# Mutating a minibinder against an allene oxide cyclase barrel-like protein

The target is an allene oxide cyclase barrel-like domain-containing protein from the Terrabacteria group, and the sequence shown may be just one domain of it.

Target sequence: MPSAVENPERQRSGQSTVVVVDYDRRVVSPADDSGISLVSTVLTEEFTGSLAGNGVADHVRVVRRDGTDTFTGIERFDGALDGRPGSFVLTAQGYTTARGVVHGRWEVVPGSATGELVGLRGHGVFTFIPECEDAGNAAANDVAERGAAADTLTYWYEAVD

Starting minibinder: SSEKIKKLFKASRALFRELNEVKAAGGDPAKLEDIKRRFDELYEAAGDNERLKAFIAILRSAV

Structure prediction before any mutation:
């Protein structure tokens, strides 16, 4: 049954494919007796689809002995959203399974959008599929061969005066 | 089979680069349809490898 609620704000949906085109991984603190290490990964990403452009992200991760992790991150996107040019900042959080699959979600930082995106709000979810089963063993040399993510998002614009 | 899987990942990435070139050139509908068919062929060739199928499906969704 469709909603009949009249609302001046209208939510929109989108889909994007994200490919990591470069990354730099730094161990912040090596594993101690718990087996947990702290890792920072700076990512350069290419977006295709609803979001079309580039992103630079920094993810900090709590990595367990078995290779699983949880992470939080920040990212600045610059490009276009459904043809409207601009930039915005997002915060992200998620986890990596033992098979290297990443599940995450993100949210637009209110007030961060520029250009035709001013007033942008929204959130998304993504699943990143790695190419290699033991991605942690691979040398950090061909970022595009390490995997891709499907991202779905819901967004809207708030009035700014 | 491991070598076959590696070749399919590589072919999928190459096709995705071609997709982005087609979009940058204006998104010719006939070329986009050809790319869709080629992604579908790669998906079938992946057989029962669920990770490769998921990877290909992600890339195809950008067409």
């Amino acid at each position: 049954m469709p909603s009949a609620v009249e609302n001046p704000e209208r939510q929109r949906s989108g889909q994007s494919t994200v490919v990591v085109v470069d990354y730099d991984r730094r161990v912040v603190s090596p594993a101690d007796d718990s087996g947990i290490s702290l890792v920072s990964t700076v990512l350069t990403e290419e977006f295709t689809g609803s979001l079309a452009g580039n992103g630079v992200a920094d993810h900090v991760r709590v990595v367990r002995r078995d290779g699983t992790d949880t992470f939080t991150g920040i990212e600045r996107f610059d490009g276009a959203l459904d043809g409207r040019p601009g930039s915005f900042v997002l915060t992200a959080q998620g986890y990596t399974t033992a098979r290297g699959v990443v599940h995450g979600r993100w949210e637009v930082v209110p007030g961060s959008a520029t250009g035709e995106l001013v007033g942008l709000r929204g959130h998304g979810v993504f699943t990143f599929i790695p190419e290699c089963e033991d991605a942690g063993n691979a040398a950090a040399n061909d970022v595009a061969e390490r995997g891709a993510a499907a991202d779905t998002l819901t967004y809207w614009y708030e009035a700014v005066d | 089979s491991s070598e076959k899987i590696k070749k399919l990942f590589k072919a999928s990435r190459a096709l995705f680069r071609e997709l982005n070139e087609v979009k940058a050139a204006g998104g010719d509908p006939a070329k986009l349809e050809d790319i869709k068919r080629r992604f579908d062929e790669l998906y079938e060739a992946a057989g029962d490898n669920e990770r490769l199928k998921a990877f290909i499906a992600i890339l195809r969704s950008a067409v």

Every structure and every effect on binding described here is a computer prediction rather than a measurement.

## Round 1: R51K

R51K, in the binder's third helix, ranks far lower than the starting design, which remains the working design. R51 donates a hydrogen bond to the backbone of target P130, and with lysine there the complex can no longer be modelled with confidence. The positive charge is conserved, so charge alone seems insufficient. Lysine is shorter and lacks the flat guanidinium group that lets arginine offer hydrogen bonds in several directions.

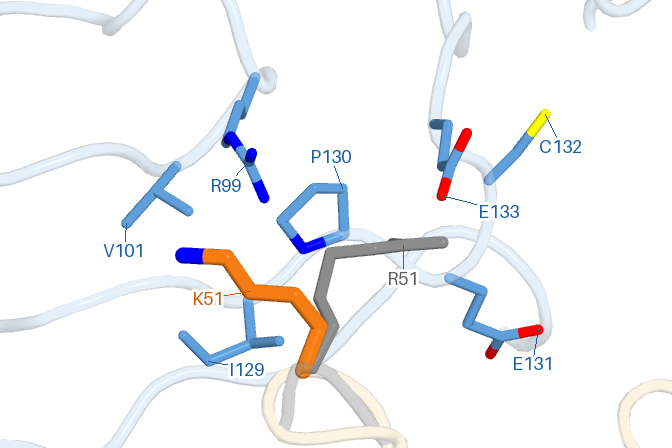
R51K overlaid on the earlier design's pose near target P130, E131 and C132, with the old side chain in gray, the new one in orange and target residues in blue. Each close-up shows one of several predicted models, with close polar atoms joined by dashes; the text goes by what most predictions agree on, which may be fewer bonds.

## Round 2: A62L

The calculation strongly disfavors A62L, and we keep the alanine. A62, near the end of the third helix, only grazes target T17 and T48. The leucine variant has no reliable placement on the target, so there are no new contacts to inspect. One plausible reading is that the helix passes too close to these threonines to accommodate a larger side chain.

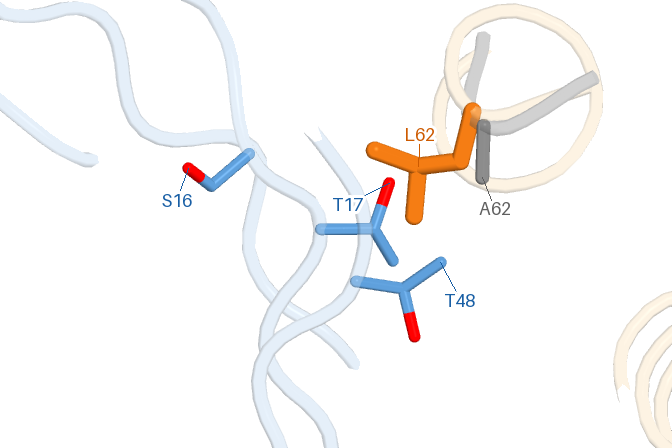
A62L superimposed on the earlier design's pose, beside target S16, T17 and T48.

## Round 3: N20R

N20R ranks higher and becomes the working design. In the binder's first helix, the asparagine scarcely reaches target E46 and T48. Arginine spans the gap, lying against E46, forming a salt bridge with it, and hydrogen bonding to T48 and the backbone of F47. A long, positive hydrogen-bond donor is a natural partner for a strand that presents a carboxylate, a hydroxyl and backbone carbonyls. Binder R13 also ends up near the like charge of target R146, but any penalty is apparently outweighed.

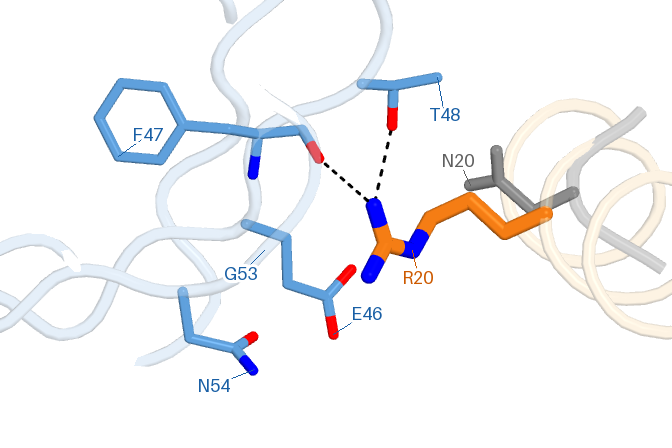
N20R with target E46, F47, T48, G53 and N54.

## Round 4: R51A

R51A is expected to hurt badly and is dropped. In the current model, binder R51 hydrogen bonds to the backbone of target C132, a little along the chain from its earlier partner. Alanine can neither reach that far nor donate a side-chain hydrogen bond, and the prediction fails to settle on a trustworthy complex. Together with the lysine result, this suggests that the arginine's hold on the target backbone helps position the whole binder.

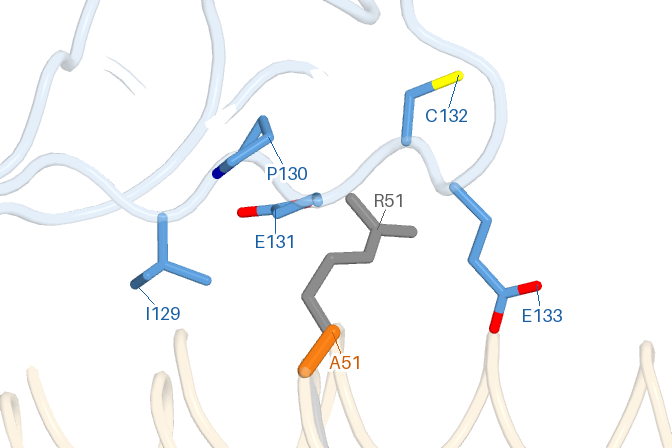
R51A placed on the earlier design's pose, near the target stretch from I129 to E133.

## Round 5: F9Y

The calculation favors F9Y, and we carry it forward alongside N20R. F9, in the first helix, rests against target E131. Tyrosine keeps that contact, extends the packing to C132 and E133, and hydrogen bonds to the C132 backbone. The start of the helix engages the same loop as well, with binder S2 bonding to the backbone of target E133 and binder I5 settling against target A135. An acidic loop with an accessible backbone probably suits a ring with a polar tip better than a purely hydrophobic one.

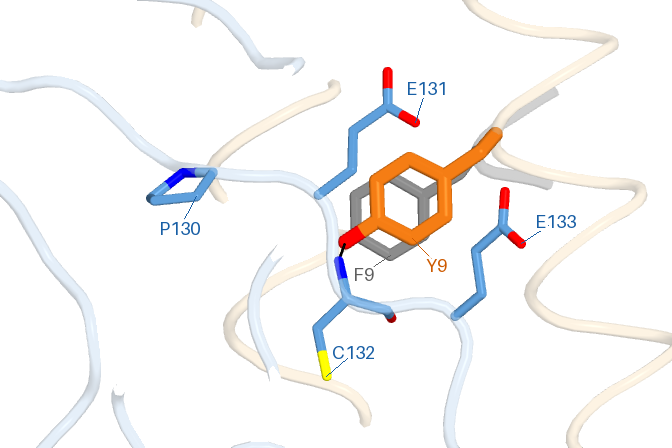
F9Y beside target P130, E131, C132 and E133.

## Round 6: A62N

With A62N the design ranks lower, so alanine stays. Binder A62 now packs against target T17. Asparagine hydrogen bonds to T17 and to the backbone of T48, and also packs on T48, while binder Y9 loses its contact with target E133. The new bonds look attractive, but a polar group must give up its water to make them, and the extra bulk may nudge the binder out of place. Both larger residues tried here fare worse than alanine, which is consistent with limited room.

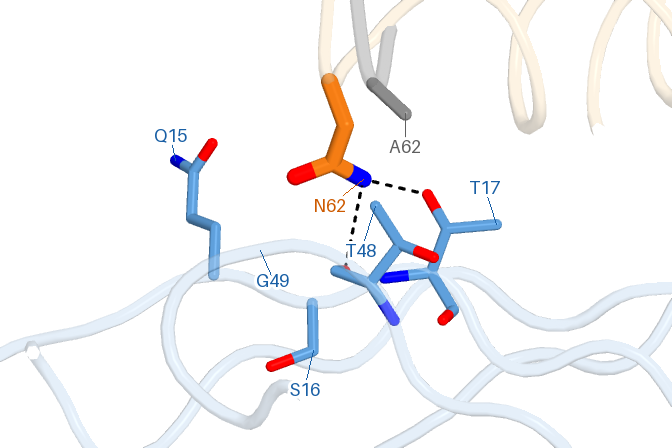
A62N with target T17, T48 and G49.

## Round 7: R20K

R20K leaves the ranking essentially unchanged and is not adopted. In this model, binder R20 packs against target E46 and forms a salt bridge with it. Lysine retains the salt bridge but loses the packing. At this stage the charge pair seems to supply most of what the position contributes, and either basic residue can provide it.

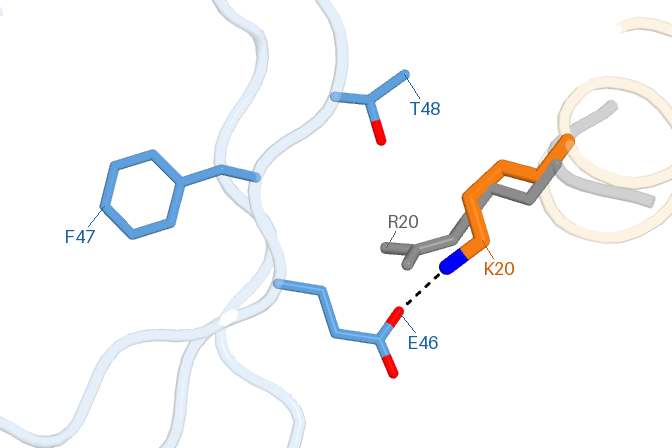
R20K next to target E46, F47 and T48.

## Round 8: I58T

The calculation is indifferent to I58T, and the working design keeps its isoleucine. I58, in the third helix, covers a hydrophobic patch formed by target I129, A148, A149 and A150. Threonine is also β-branched, but smaller and more polar, and it holds on to the alanines while losing I129. Contact with the alanine strand may be enough to sustain this part of the interface.

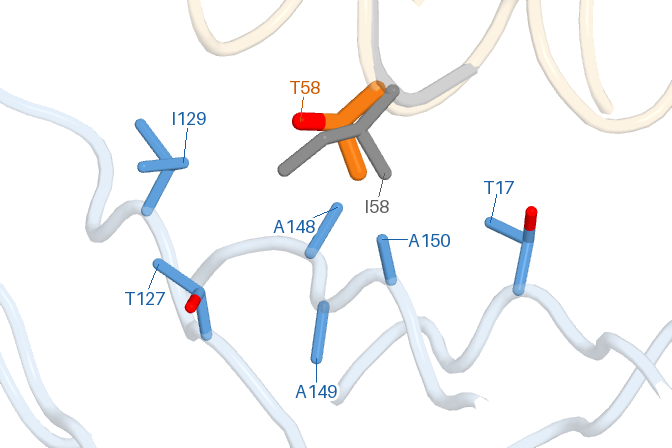
I58T over target I129, A148, A149 and A150.

## Round 9: I5L

I5L is expected neither to help nor to hurt, so we leave it behind. Binder I5 lies against E133 and A135 in the target's loop, and leucine touches both of these as well as D134. The side chains are isomers with similar hydrophobicity. This peripheral site appears to accept either shape, and brushing against another polar residue brings no evident advantage.

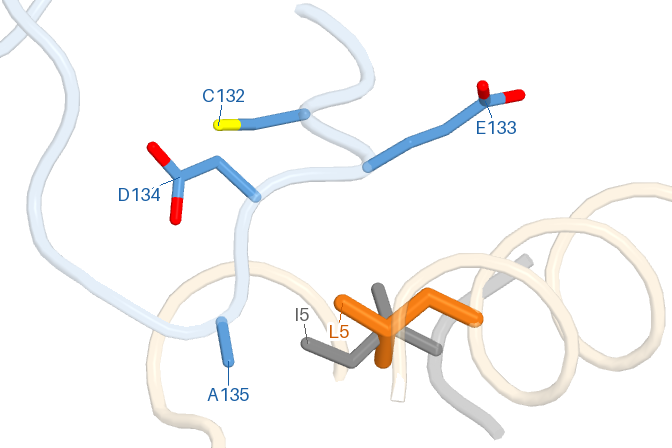
I5L alongside target E133, D134 and A135.

## Round 10: I58L

I58L is expected to help and joins F9Y and N20R in the working design. Like threonine before it, leucine keeps the packing on target A148, A149 and A150 and gives up I129, so those local contacts do not explain why it does better.

The model also changes farther away. Binder R13 gains packing on target V19, binder F16 reaches target E46, and binder R20 hydrogen bonds to the backbone of target G53. Meanwhile, binder Y9, R13 and A54 lose packing on target E133, E131 and I129, respectively. Leucine branches farther from the backbone and suits a helix better than isoleucine or threonine, so it may let the binder settle at a slightly more favorable angle.

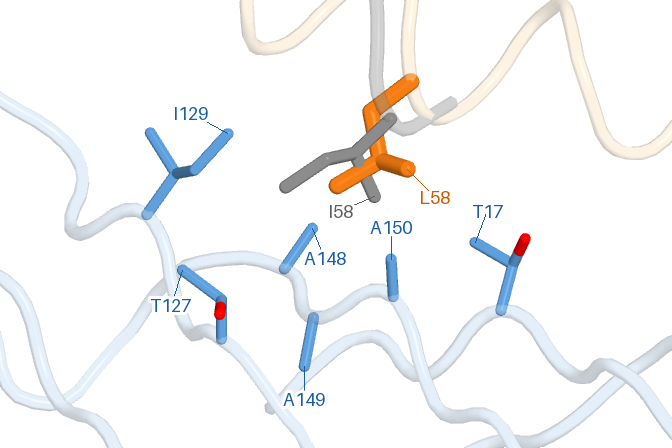
I58L with target T17, I129, A148, A149 and A150.

## Round 11: K7E

K7E ranks about level with the working design and is not kept. Position 7 is in the binder's first helix, and neither lysine nor glutamate makes a lasting contact with the target. Even a charge reversal goes unnoticed, presumably because the side chain points away from the acidic loop.

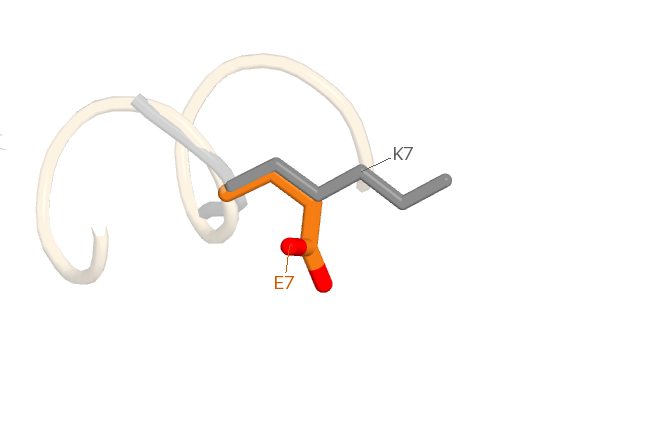
K7E, with no target residue near enough to be drawn.

## Round 12: L19Y

L19Y is disfavored by the calculation, and leucine remains. Both side chains, in the first helix, make only glancing contact with target T48. The neighbors change more: binder R20 gains a hydrogen bond to target T48 and binder L58 reaches target I129, but the R13, F16 and R20 contacts acquired in round 10 disappear. The bulkier ring may disturb the seating of the helix without adding useful surface of its own.

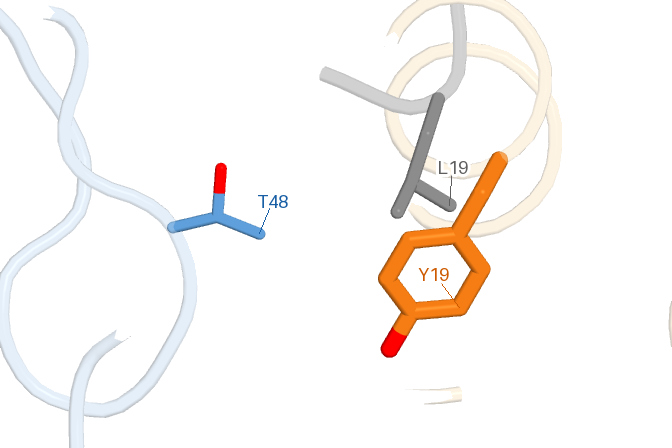
L19Y near target T48.

## Round 13: R20K

On the present background, R20K ranks lower, and we retain the arginine. Binder R20 now has a richer set of partners, combining its packing and salt bridge on target E46 with hydrogen bonds to N54 and the backbones of F47 and G53. Lysine bonds to G53 and N54 and packs on G53, but lets go of E46 and F47.

The same mutation was neutral in round 7, when lysine preserved the salt bridge. Here its single amino group seems unable to serve both sides of a site that guanidinium can span. A substitution's effect can therefore change as the design around it changes.

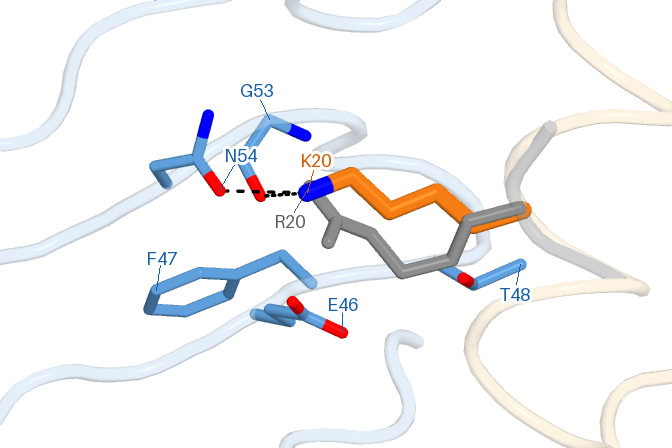
R20K among target E46, F47, G53 and N54.

## Round 14: R20A

R20A falls far lower in the ranking and is discarded. Alanine removes the groups with which binder R20 engages target E46, F47, G53 and N54, and no dependable binding arrangement is predicted. Arginine, lysine and alanine thus form a descending series on this background, probably reflecting how much of the polar site each can satisfy. The starting design managed with a barely engaged asparagine, so this dependence may have developed along the way.

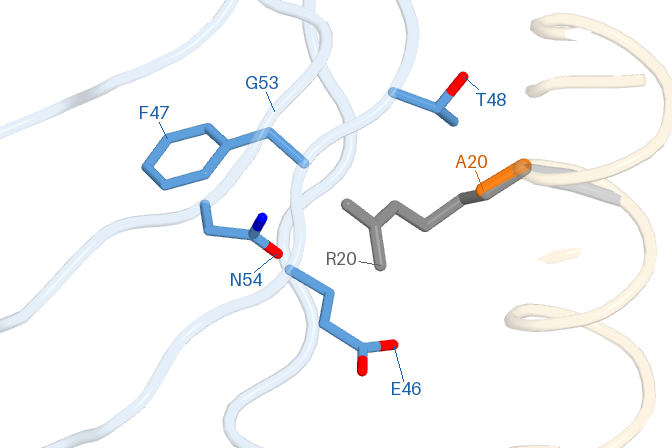
R20A overlaid on the earlier design's pose, facing target E46, F47, G53 and N54.

## Round 15: L59I

L59I is favored by the calculation and enters the working design. At this third-helix position, leucine packs against target V19, whereas isoleucine packs against T17 on the same strand. Binder Y9 also recovers its contact with target E133, and binder L58 reaches target I129. Size and hydrophobicity hardly change, so shape is the likely cause. Branching close to the backbone may fit the strand better and let the neighboring leucine cover more of its patch.

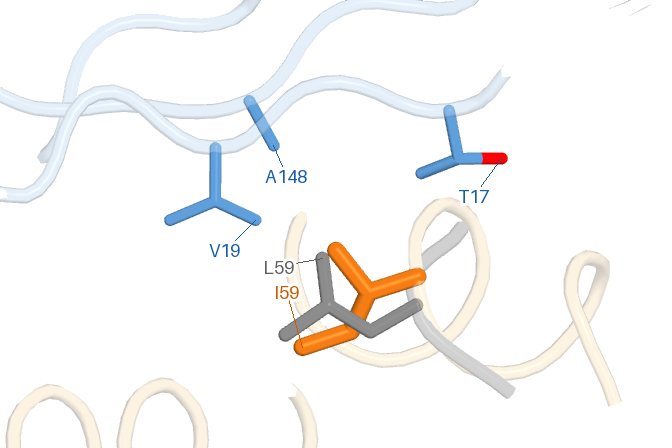
L59I with target T17, V19 and A148.

## Round 16: R51Q

R51Q is expected to hurt severely, and arginine stays. Binder R51 now hydrogen bonds to the backbone of target P130 and packs against C132. Glutamine can donate hydrogen bonds too, but it is shorter and neutral, and the variant yields no convincing model of the complex. Since lysine, alanine and glutamine all end this way, the site seems to call for arginine's particular combination of reach, charge and bonding geometry.

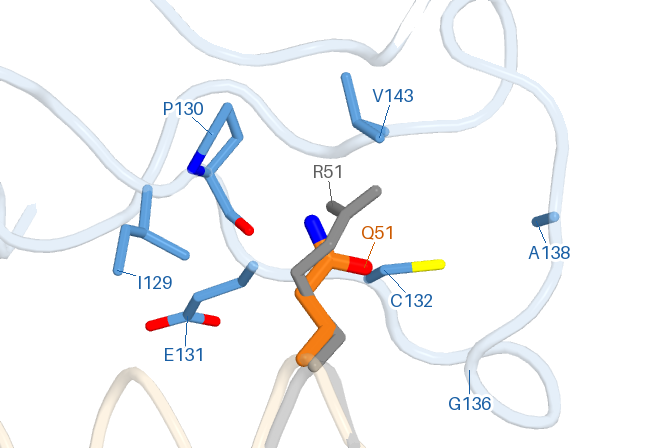
R51Q superimposed on the earlier design's pose, near target P130, E131 and C132.

## Round 17: A25N

A25N makes no appreciable difference to the ranking and is set aside. The position lies toward the far end of the binder's first helix, where neither residue is in sustained contact with the target. The added amide probably just faces solvent.

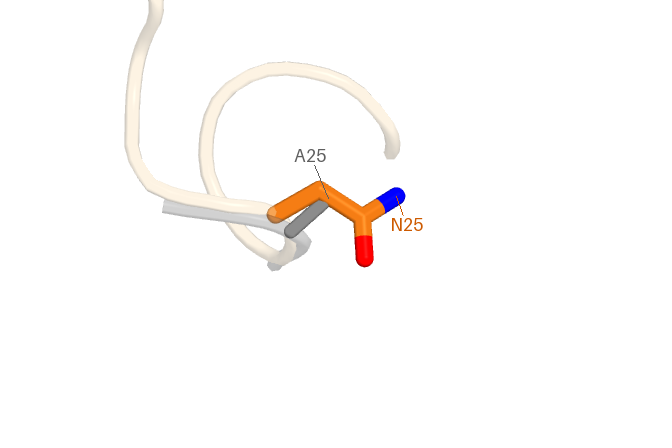
A25N, which has no target residue close enough to show.

## Round 18: F55L

The calculation weighs heavily against F55L, so we keep the phenylalanine. F55, in the third helix, lies against target E131, G147 and A148. Leucine retains these partners and adds I129, but the first helix rearranges its contacts. Binder Y9 loses its hydrogen bond to the target C132 backbone and its packing on E133, and instead packs on G147 and bonds to its backbone. Binder K6 also leaves target E133, while binder R13 finds the backbone of target V21.

Glycine and alanine leave a shallow surface that a broad aromatic ring can cover well. Leucine may underfill that space, drawing Y9 toward it and away from the loop. Touching the same residues clearly does not guarantee the same fit.

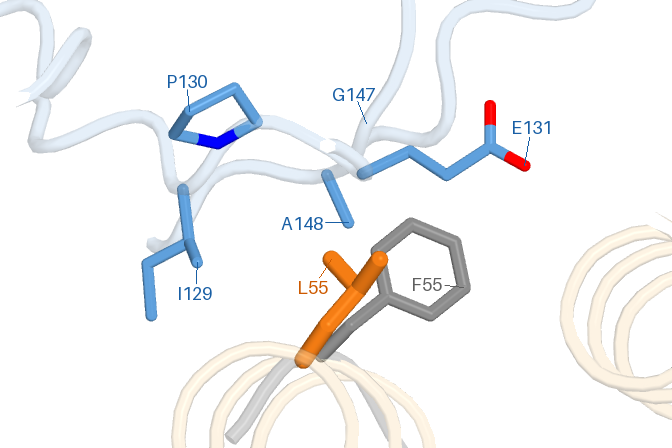
F55L against target I129, E131, G147 and A148.

## Round 19: K7E

Tried on the updated working design, K7E again ranks neither higher nor lower, and lysine is retained. As before, neither side chain at binder position 7 engages the target consistently, which supports the view that this position is outside the interface.

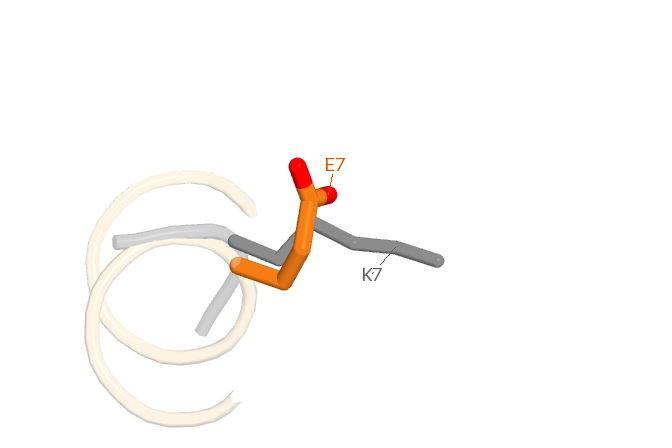
K7E, again with no target residue within drawing range.

## The resulting design

The best design of the run is F9Y/N20R/I58L/L59I. It ranks far higher than the starting design, and its interface is predicted with confidence.

Final minibinder: SSEKIKKLYKASRALFRELREVKAAGGDPAKLEDIKRRFDELYEAAGDNERLKAFIALIRSAV

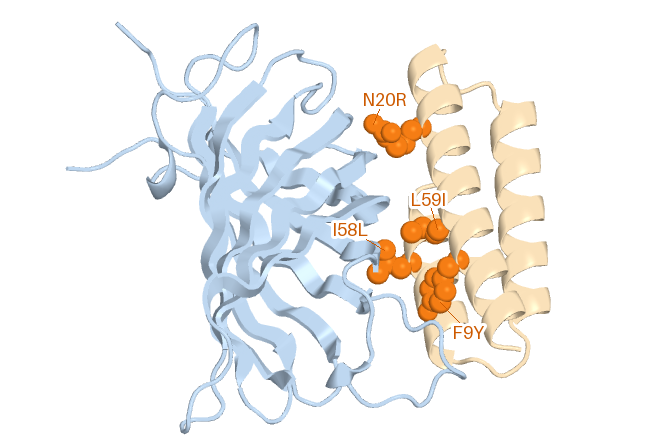
The whole final complex, with the target in pale blue, the binder in pale orange and the side chains changed by F9Y/N20R/I58L/L59I as orange spheres.

## What this target wants from a binder

The predictions favor a hydrophobic center flanked by polar anchors. One anchor is binder R20, whose guanidinium pairs with target E46 while bonding to F47, G53 and N54. On the other side, binder R51 holds the backbone of target P130, and binder Y9 uses its ring and hydroxyl along target E131 to E133. Binder R13 and R17 add salt bridges to target E131 and E46, although neither was mutated.

In the center, the calculation prefers an aromatic ring at binder position 55 over target G147 and A148, leucine at 58 over I129 and A148 to A150, and isoleucine at 59 against T17. Binder F16, also untested, covers target T17, V19, E46 and T48.

The changes predicted to hurt are replacing either anchoring arginine in the final context, shrinking F55, enlarging A62 and putting tyrosine at 19. Binder positions 5, 7 and 25 tolerate the substitutions tried but gain nothing from them. Overall, the predictions favor side chains that fit their own site while keeping both anchors seated.